A single tryptophan sits among the leucines and charged loops of the site considered here, on a YbjN domain-containing protein from Mycobacteriaceae. Facing it is an 84-residue minibinder.

Target sequence: MKPAEVERFLEPTLTRAGLKLDEIQGDEIYGDRPAWAVYYRGHDSKLQVCWSARDGGIDFMLAPLDAPNEFGLLNRSKKWQFMLLLSAAHDDLTTPGLDADDNEVMSWLEALFKIHFEAARDALRSQAGTSDTP

Starting binder: MTEEELFREAAKRLVGRNAEHAARIARKYIYALQDFRGVDVEFTLSAYIDEDGEAMLTITTEDGTVTLHLADVLLAALREWRNQ

Backbone model:
Amino acid sequence: MKPAEVERFLEPTLTRAGLKLDEIQGDEIYGDRPAWAVYYRGHDSKLQVCWSARDGGIDFMLAPLDAPNEFGLLNRSKKWQFMLLLSAAHDDLTTPGLDADDNEVMSWLEALFKIHFEAARDALRSQAGTSDTP
Amino acid sequence: MTEEELFREAAKRLVGRNAEHAARIARKYIYALQDFRGVDVEFTLSAYIDEDGEAMLTITTEDGTVTLHLADVLLAALREWRNQ
């Protein structure tokens, strides 16, 4: 999937959550393989939707508003954290298989965001009073 | 809560919620460790909750299998990255 396709599909859901498209970085490299990230700015946090050919997965990451836009785990500021690591919420979603079509993956991403974003944002905000990040 | 305690609790939630997700996240961290150490070893992962309720990660390479606390793998990657 291309970053523009993911952005177009998720845009209604992300806008409803108060997130506005900030930047698309379509030419990242991770482990000598292509990667991309799409960045969004909200009221009190930033969101990154990232993908890499190395691991093949699309993930959500969150950061404070003052974080620079940096791809995934390569973020030098160390301010970007995975949504699923931050979130204490439960889900019973089935992770799409390797041969799932793009619509199945995007529907899963939308469901994942709806369940976990608020919990992850709350967890990130609770960390703001300390110097430690996971 | 200490960083170790925070990661142990997060790891339990991650694996208990969805072991396949947990393994995918762990793979990203292991790739980071490999990059920091200049290695490129093929591996597969399996995440599970053990009988004591701890989040575990089994890593399999051509040289064998090791089982670690998932939180220890995540922390190792982050701590090494902080020292870059």

All structures and outcomes here are computed rather than measured, with each mutation's effect inferred from a predicted interface. Every mutant alters the binder and is compared with the reference, the best design so far.

## Trp81Arg

Binder Trp81, on helix 3, lies against target Leu74, Asn75, Arg76 and Lys78. What happens with arginine here?

Prediction: The mutant is favored by the calculation and becomes the reference. Arg81 trades that packing for a hydrogen bond to the backbone of target Leu73, suggesting that this loop suits a flexible donor.

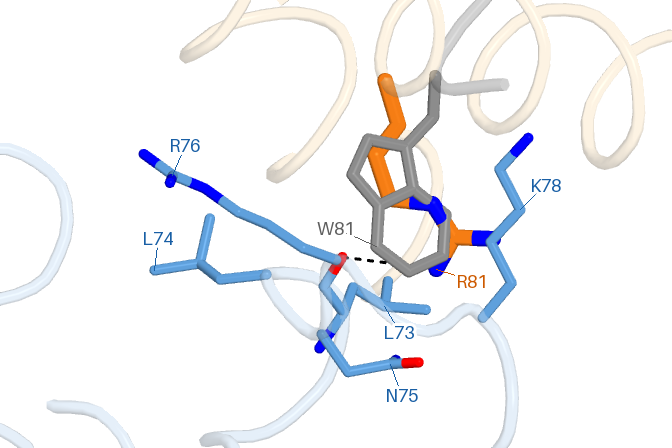
Trp81Arg, with the old side chain gray, the new one orange, and target residues including Leu73 and Lys78 blue. Each close-up shows one of several predicted models, with close polar atoms joined by dashes; some don't hold up in repeat predictions, and the text doesn't count them.

## Arg37Leu

Binder Arg37, on helix 2, has no steady target contact. Does a switch to leucine matter?

Prediction: The modelled interaction gets weaker. Leucine makes no steady contact either, and shifts elsewhere offer no clear explanation.

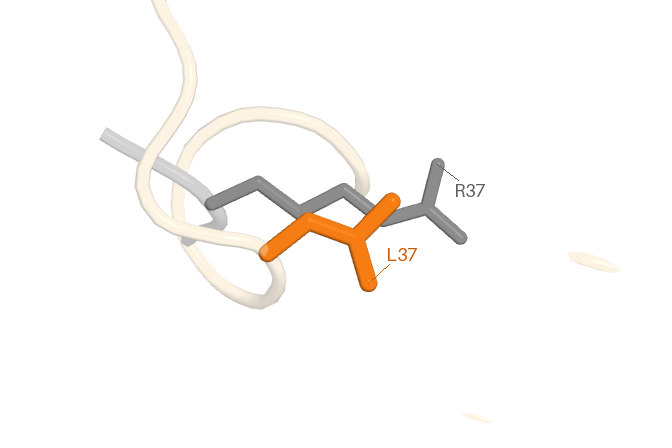
Arg37Leu, with no target residue near enough to draw.

## Arg81Tyr

Binder Arg81 hydrogen-bonds to the backbone of target Leu73. How does tyrosine compare?

Prediction: This mutant is predicted to bind worse. Tyr81 rests against target Leu74 and Lys78, but ring packing apparently cannot replace the lost backbone bond.

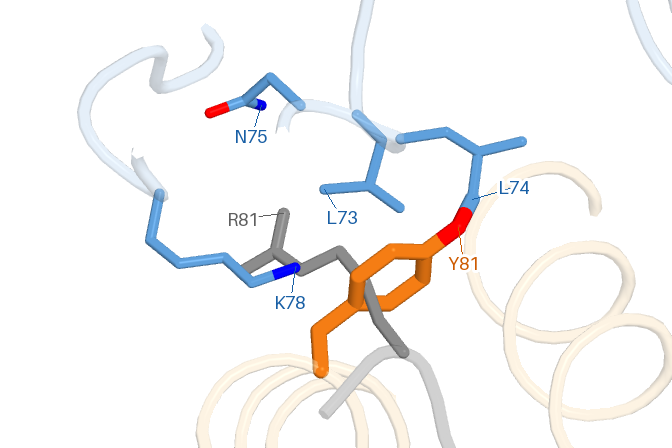
Arg81Tyr beside target Leu73, Leu74, Asn75 and Lys78.

## Leu74Tyr

The binder's own Leu74, on helix 3, touches target Leu85. What does a larger, aromatic residue do?

Prediction: The mutation is predicted to be neutral, so leucine stays. Tyrosine meets the same partner and seems to add nothing.

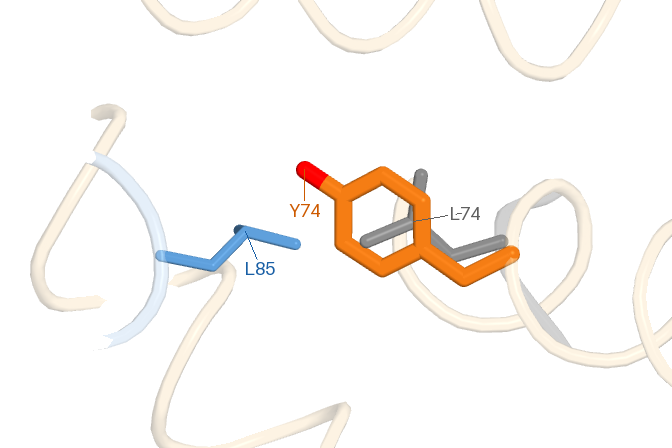
Leu74Tyr beside target Leu85.

## Phe7Tyr + Leu14Phe + Tyr29Phe

On binder helix 1, Phe7 touches target Leu85 and Leu14 touches target Leu84. On helix 2, Tyr29 meets target Leu73, Phe82 and Leu85. What if all three change?

Prediction: The modelled interaction holds about steady, and the reference stands. Phe14 adds contact with target Leu85 while Tyr7 and Phe29 lose it, so gains and losses may cancel.

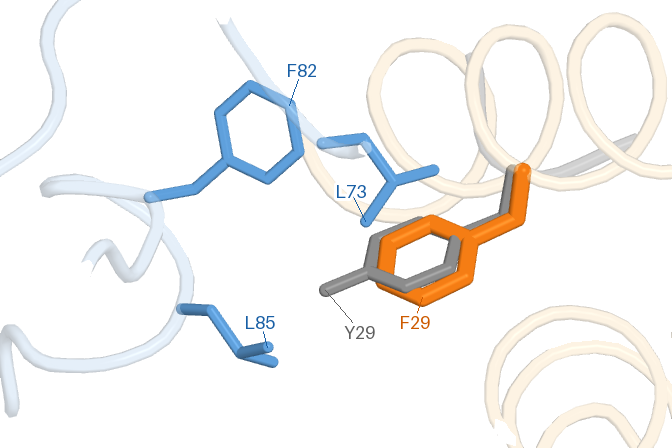
Tyr29Phe beside target Leu73, Phe82 and Leu85.

## Val39Phe

Val39, in a binder loop, only grazes target Arg54. Does phenylalanine change things?

Prediction: The calculation has no real preference, and valine remains. The ring also just brushes that arginine, probably burying little extra surface.

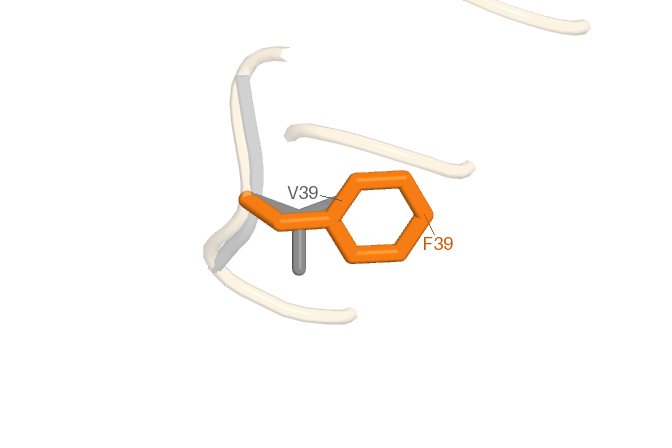
Val39Phe, with no target residue within drawing range.

## Asp40Ile

Binder loop residue Asp40 forms salt bridges with target Arg33 and Arg54. What follows from making it hydrophobic?

Prediction: The swap is predicted to be harmless, but is not kept. Both bridges vanish. They may be worth little in competition with water, or new contacts from binder helix 1 may compensate.

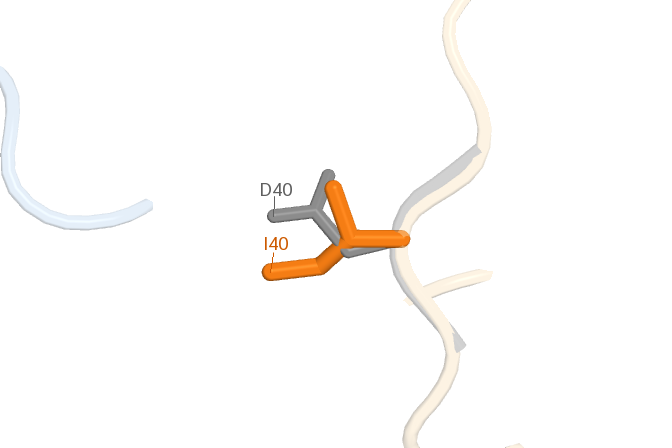
Asp40Ile, with the old binder overlaid on the new pose and no target residue close enough to show.

## Glu3Arg

Glu3, early in binder helix 1, has no stable target partner. What does reversing its charge do?

Prediction: The reversal is predicted to be beneficial and joins the reference. Arg3 reaches Thr130 and Asp132 in the target's tail, where its length and positive charge plausibly suit the aspartate.

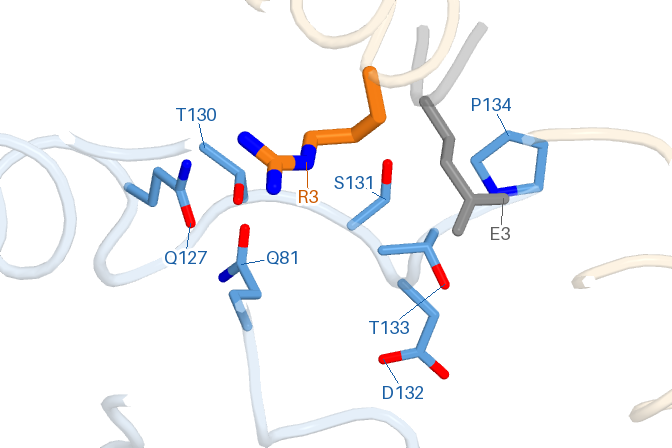
Glu3Arg near target residues including Thr130, Asp132 and Pro134.

## Arg82Trp

Binder Arg82, on helix 3, sits near another positive charge, target Lys78. How does uncharged tryptophan fare?

Prediction: It is disfavored by the calculation. Trp82 leans on that lysine, but binder Phe7 and Phe36 lose their respective contacts with target Leu85 and Leu74. The bulky ring may shift the fit.

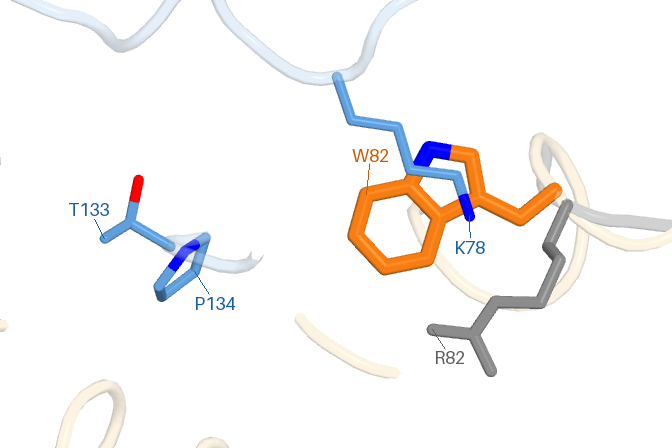
Arg82Trp beside target Lys78, Thr133 and Pro134.

## Phe36Leu + Arg81Met + Arg82Glu

Binder Phe36, on helix 2, touches target Leu74. Binder Arg81 bonds to the target's Leu73 backbone and, like Arg82, neighbors target Lys78. What comes of replacing the trio?

Prediction: Together the mutations are predicted to be harmful. Leu36 loses contact, Met81 touches target Leu73 without the hydrogen bond, and Glu82 lies against target Lys78. Either loss could matter, but neither is tested alone here.

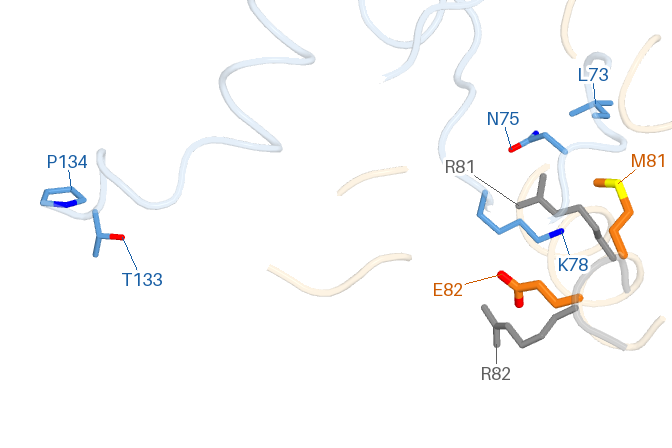
Arg81Met + Arg82Glu near target Leu73, Asn75 and Lys78.

## Glu4Asp

Glu4, on binder helix 1, scarcely reaches target Pro134. Does a shorter acid make a difference?

Prediction: Expected binding is about the same, and glutamate stays. Asp4 has no steady contact, so the original touch probably contributes little.

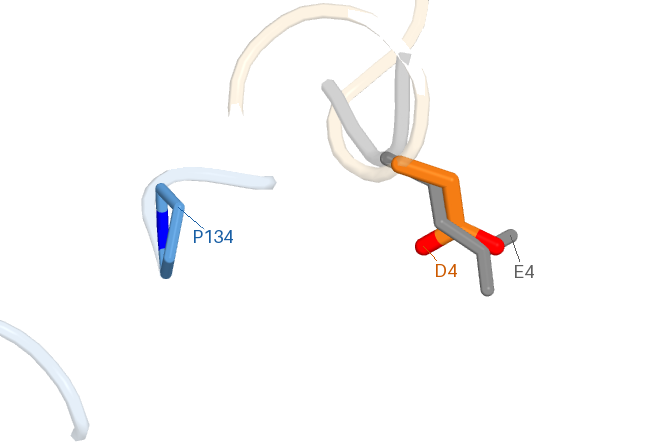
Glu4Asp near target Pro134.

## His21Lys

His21, on binder helix 2, rests on target Leu84 and hydrogen-bonds to target Asp91. What does lysine do here?

Prediction: The modelled interaction gets far weaker. Lys21 keeps the leucine contact and even forms a salt bridge with target Asp91. However, binder Asn18 loses its bond to that aspartate, and binder Glu20 lets go of target Thr95. The long side chain may disrupt this polar network.

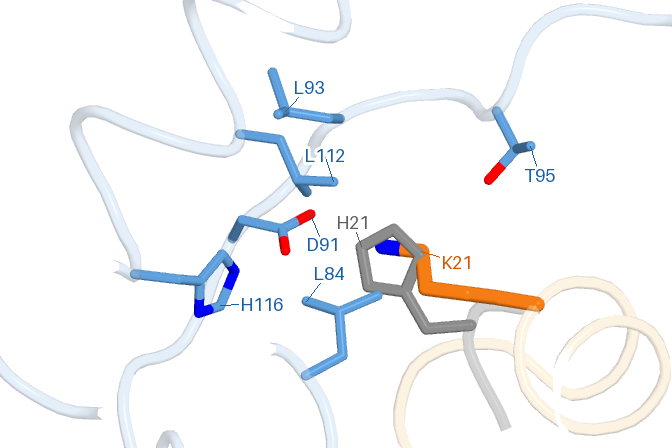
His21Lys among target Leu84, Asp91, Leu93 and Thr95.

## Tyr29Val

Binder Tyr29 spans target Leu73, Phe82 and Leu85. How does a small, branched hydrophobe compare?

Prediction: Valine is predicted to be deleterious. It retains only a glancing contact with target Phe82, and binder Ala32 and Arg81 lose their contacts with target Leu73. Since phenylalanine is tolerated in the earlier combination, the ring's reach probably matters more than its hydroxyl.

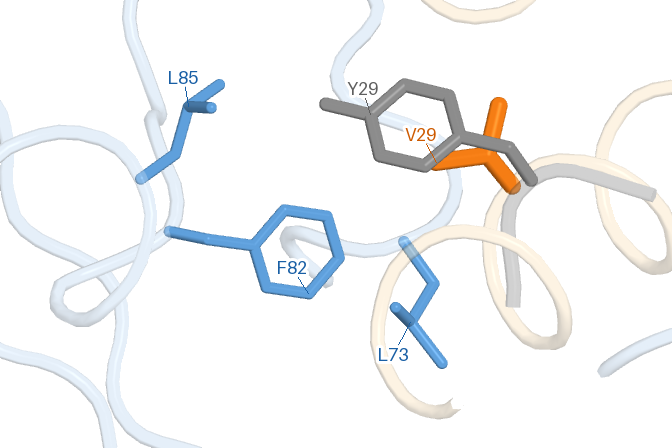
Tyr29Val beside target Leu73, Phe82 and Leu85.

## His21Asp

Binder His21 still contacts target Leu84 and Asp91. What about an acid in its place?

Prediction: This mutant is predicted to bind better and becomes the reference. Asp21 keeps the leucine contact and hydrogen-bonds to target Thr95, while binder Arg13 and Arg17 gain bonds to the target backbone. With the like charge of target Asp91 nearby, a compact fit seems to count for more than charge pairing.

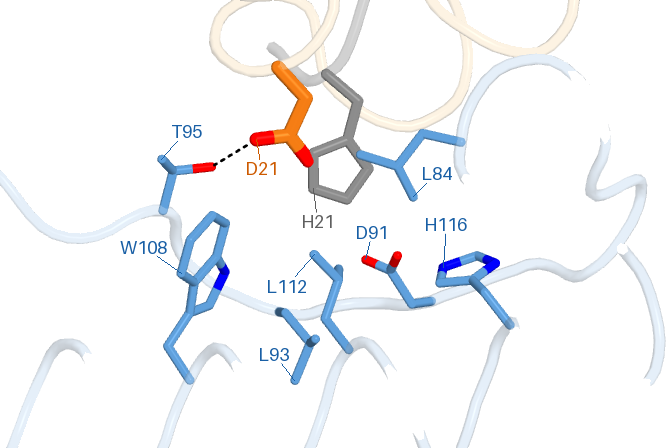
His21Asp among target Leu84, Asp91, Thr95 and Trp108.

## Tyr31Arg + Ala47Ile + Arg81Trp

Tyr31, on binder helix 2, lies against target Arg54 and Asp55. Binder Ala47, on a strand, has no steady target contact, and Arg81 now touches target Lys78. How does this combination fare?

Prediction: The calculation disfavors it. Arg31 meets the like-charged target Arg54, Ile47 stays out of contact, and Trp81 touches target Leu73, Leu74 and Lys78. Binder Lys28 also loses its salt bridge to target Asp55. Restoring tryptophan is a plausible cause, given the first mutant.

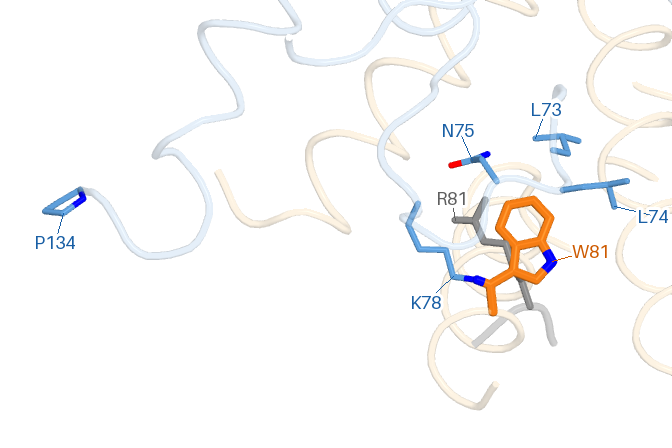
Arg81Trp beside target Leu73, Leu74, Asn75 and Lys78.

## Phe36Asp

Binder Phe36 now only skims target Leu73 and Leu74. What if it becomes aspartate?

Prediction: The mutant is predicted to bind worse. Asp36 makes no steady contact, suggesting that even light hydrophobic cover for these leucines is useful.

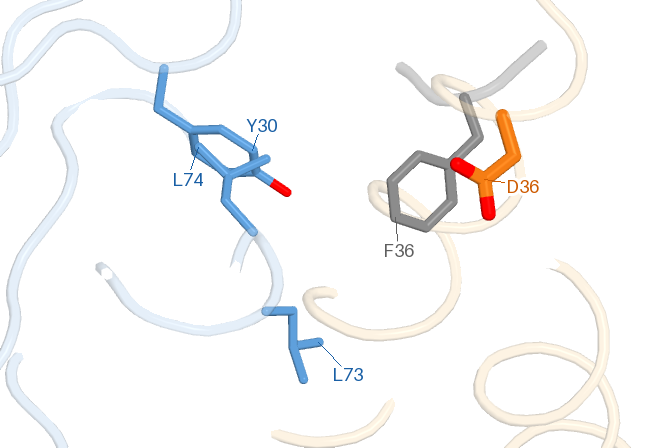
Phe36Asp near target Tyr30, Leu73 and Leu74.

## Phe7Leu + Tyr31Arg + Arg82Glu

Binder Phe7 now lacks a steady partner, Tyr31 touches target Arg54 and Asp55, and Arg82 grazes target Lys78. What do these mutations do together?

Prediction: The modelled interaction gets stronger, and all three are kept. Leu7 has no steady contact, Arg31 hydrogen-bonds through its backbone to target Arg54, and Glu82 settles against target Lys78. Binder Arg24 and Arg27 gain contacts with target Gly57 and Asp55, respectively. An acid beside the lysine may help, but Arg31 and Glu82 each also appear in a disfavored combination, so no single mutation earns the credit.

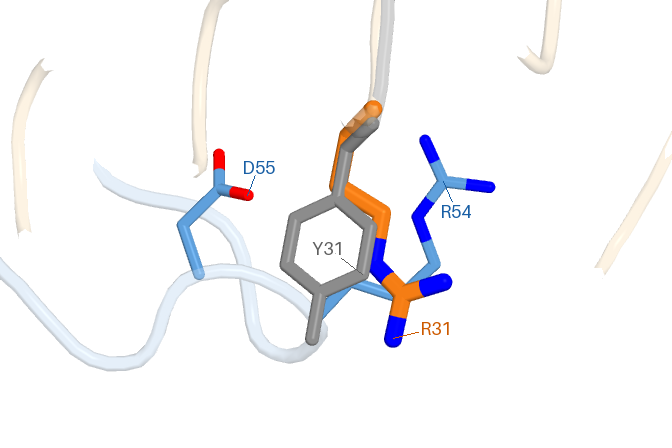
Tyr31Arg beside target Arg54 and Asp55.

## The resulting design

The best design overall carries Glu3Arg + Phe7Leu + His21Asp + Tyr31Arg + Trp81Arg + Arg82Glu. It is predicted to bind far better than the start, with a confidently modelled interface.

Final binder: MTREELLREAAKRLVGRNAEDAARIARKYIRALQDFRGVDVEFTLSAYIDEDGEAMLTITTEDGTVTLHLADVLLAALRERENQ

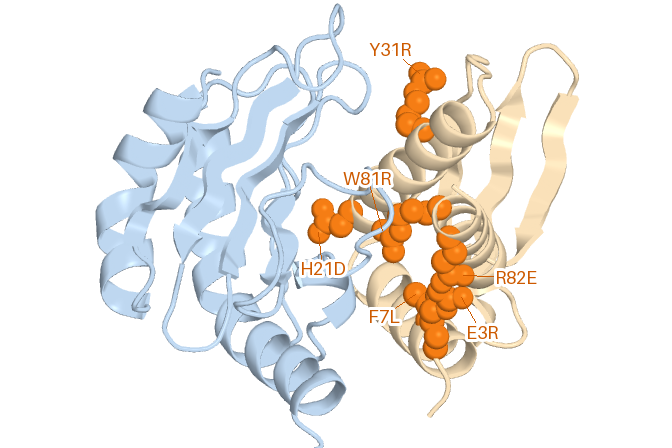
The whole complex, with the target pale blue, the binder pale orange, and side chains that differ from the start as orange spheres.

## What this target wants

The predictions favor hydrophobic cover for target Leu73, Phe82, Leu84 and Leu85, supplied by binder Ala10, Leu14, Ile25, Leu74 and an aromatic ring at position 29. Around that patch, binder Arg13, Arg17 and Asn18 bond to the target backbone, Arg24 and Lys28 pair with target Asp59, and Arg24 also rests on target Trp108. These polar positions are never mutated, so their importance is inferred from structure alone.

The calculation also prefers a short aspartate at binder position 21, arginine at 3 and 81, phenylalanine at 36 and, for unclear reasons, arginine at 37. Leu7, Arg31 and Glu82 are supported only as a set. Binder positions 4, 39, 40 and 74 tolerate the replacements tried.

The predictions argue against aromatic rings at binder position 81, tryptophan at 82, shrinking the side chains at 29 or 36, and above all lysine at 21, where a new salt bridge comes with the loss of neighboring hydrogen bonds.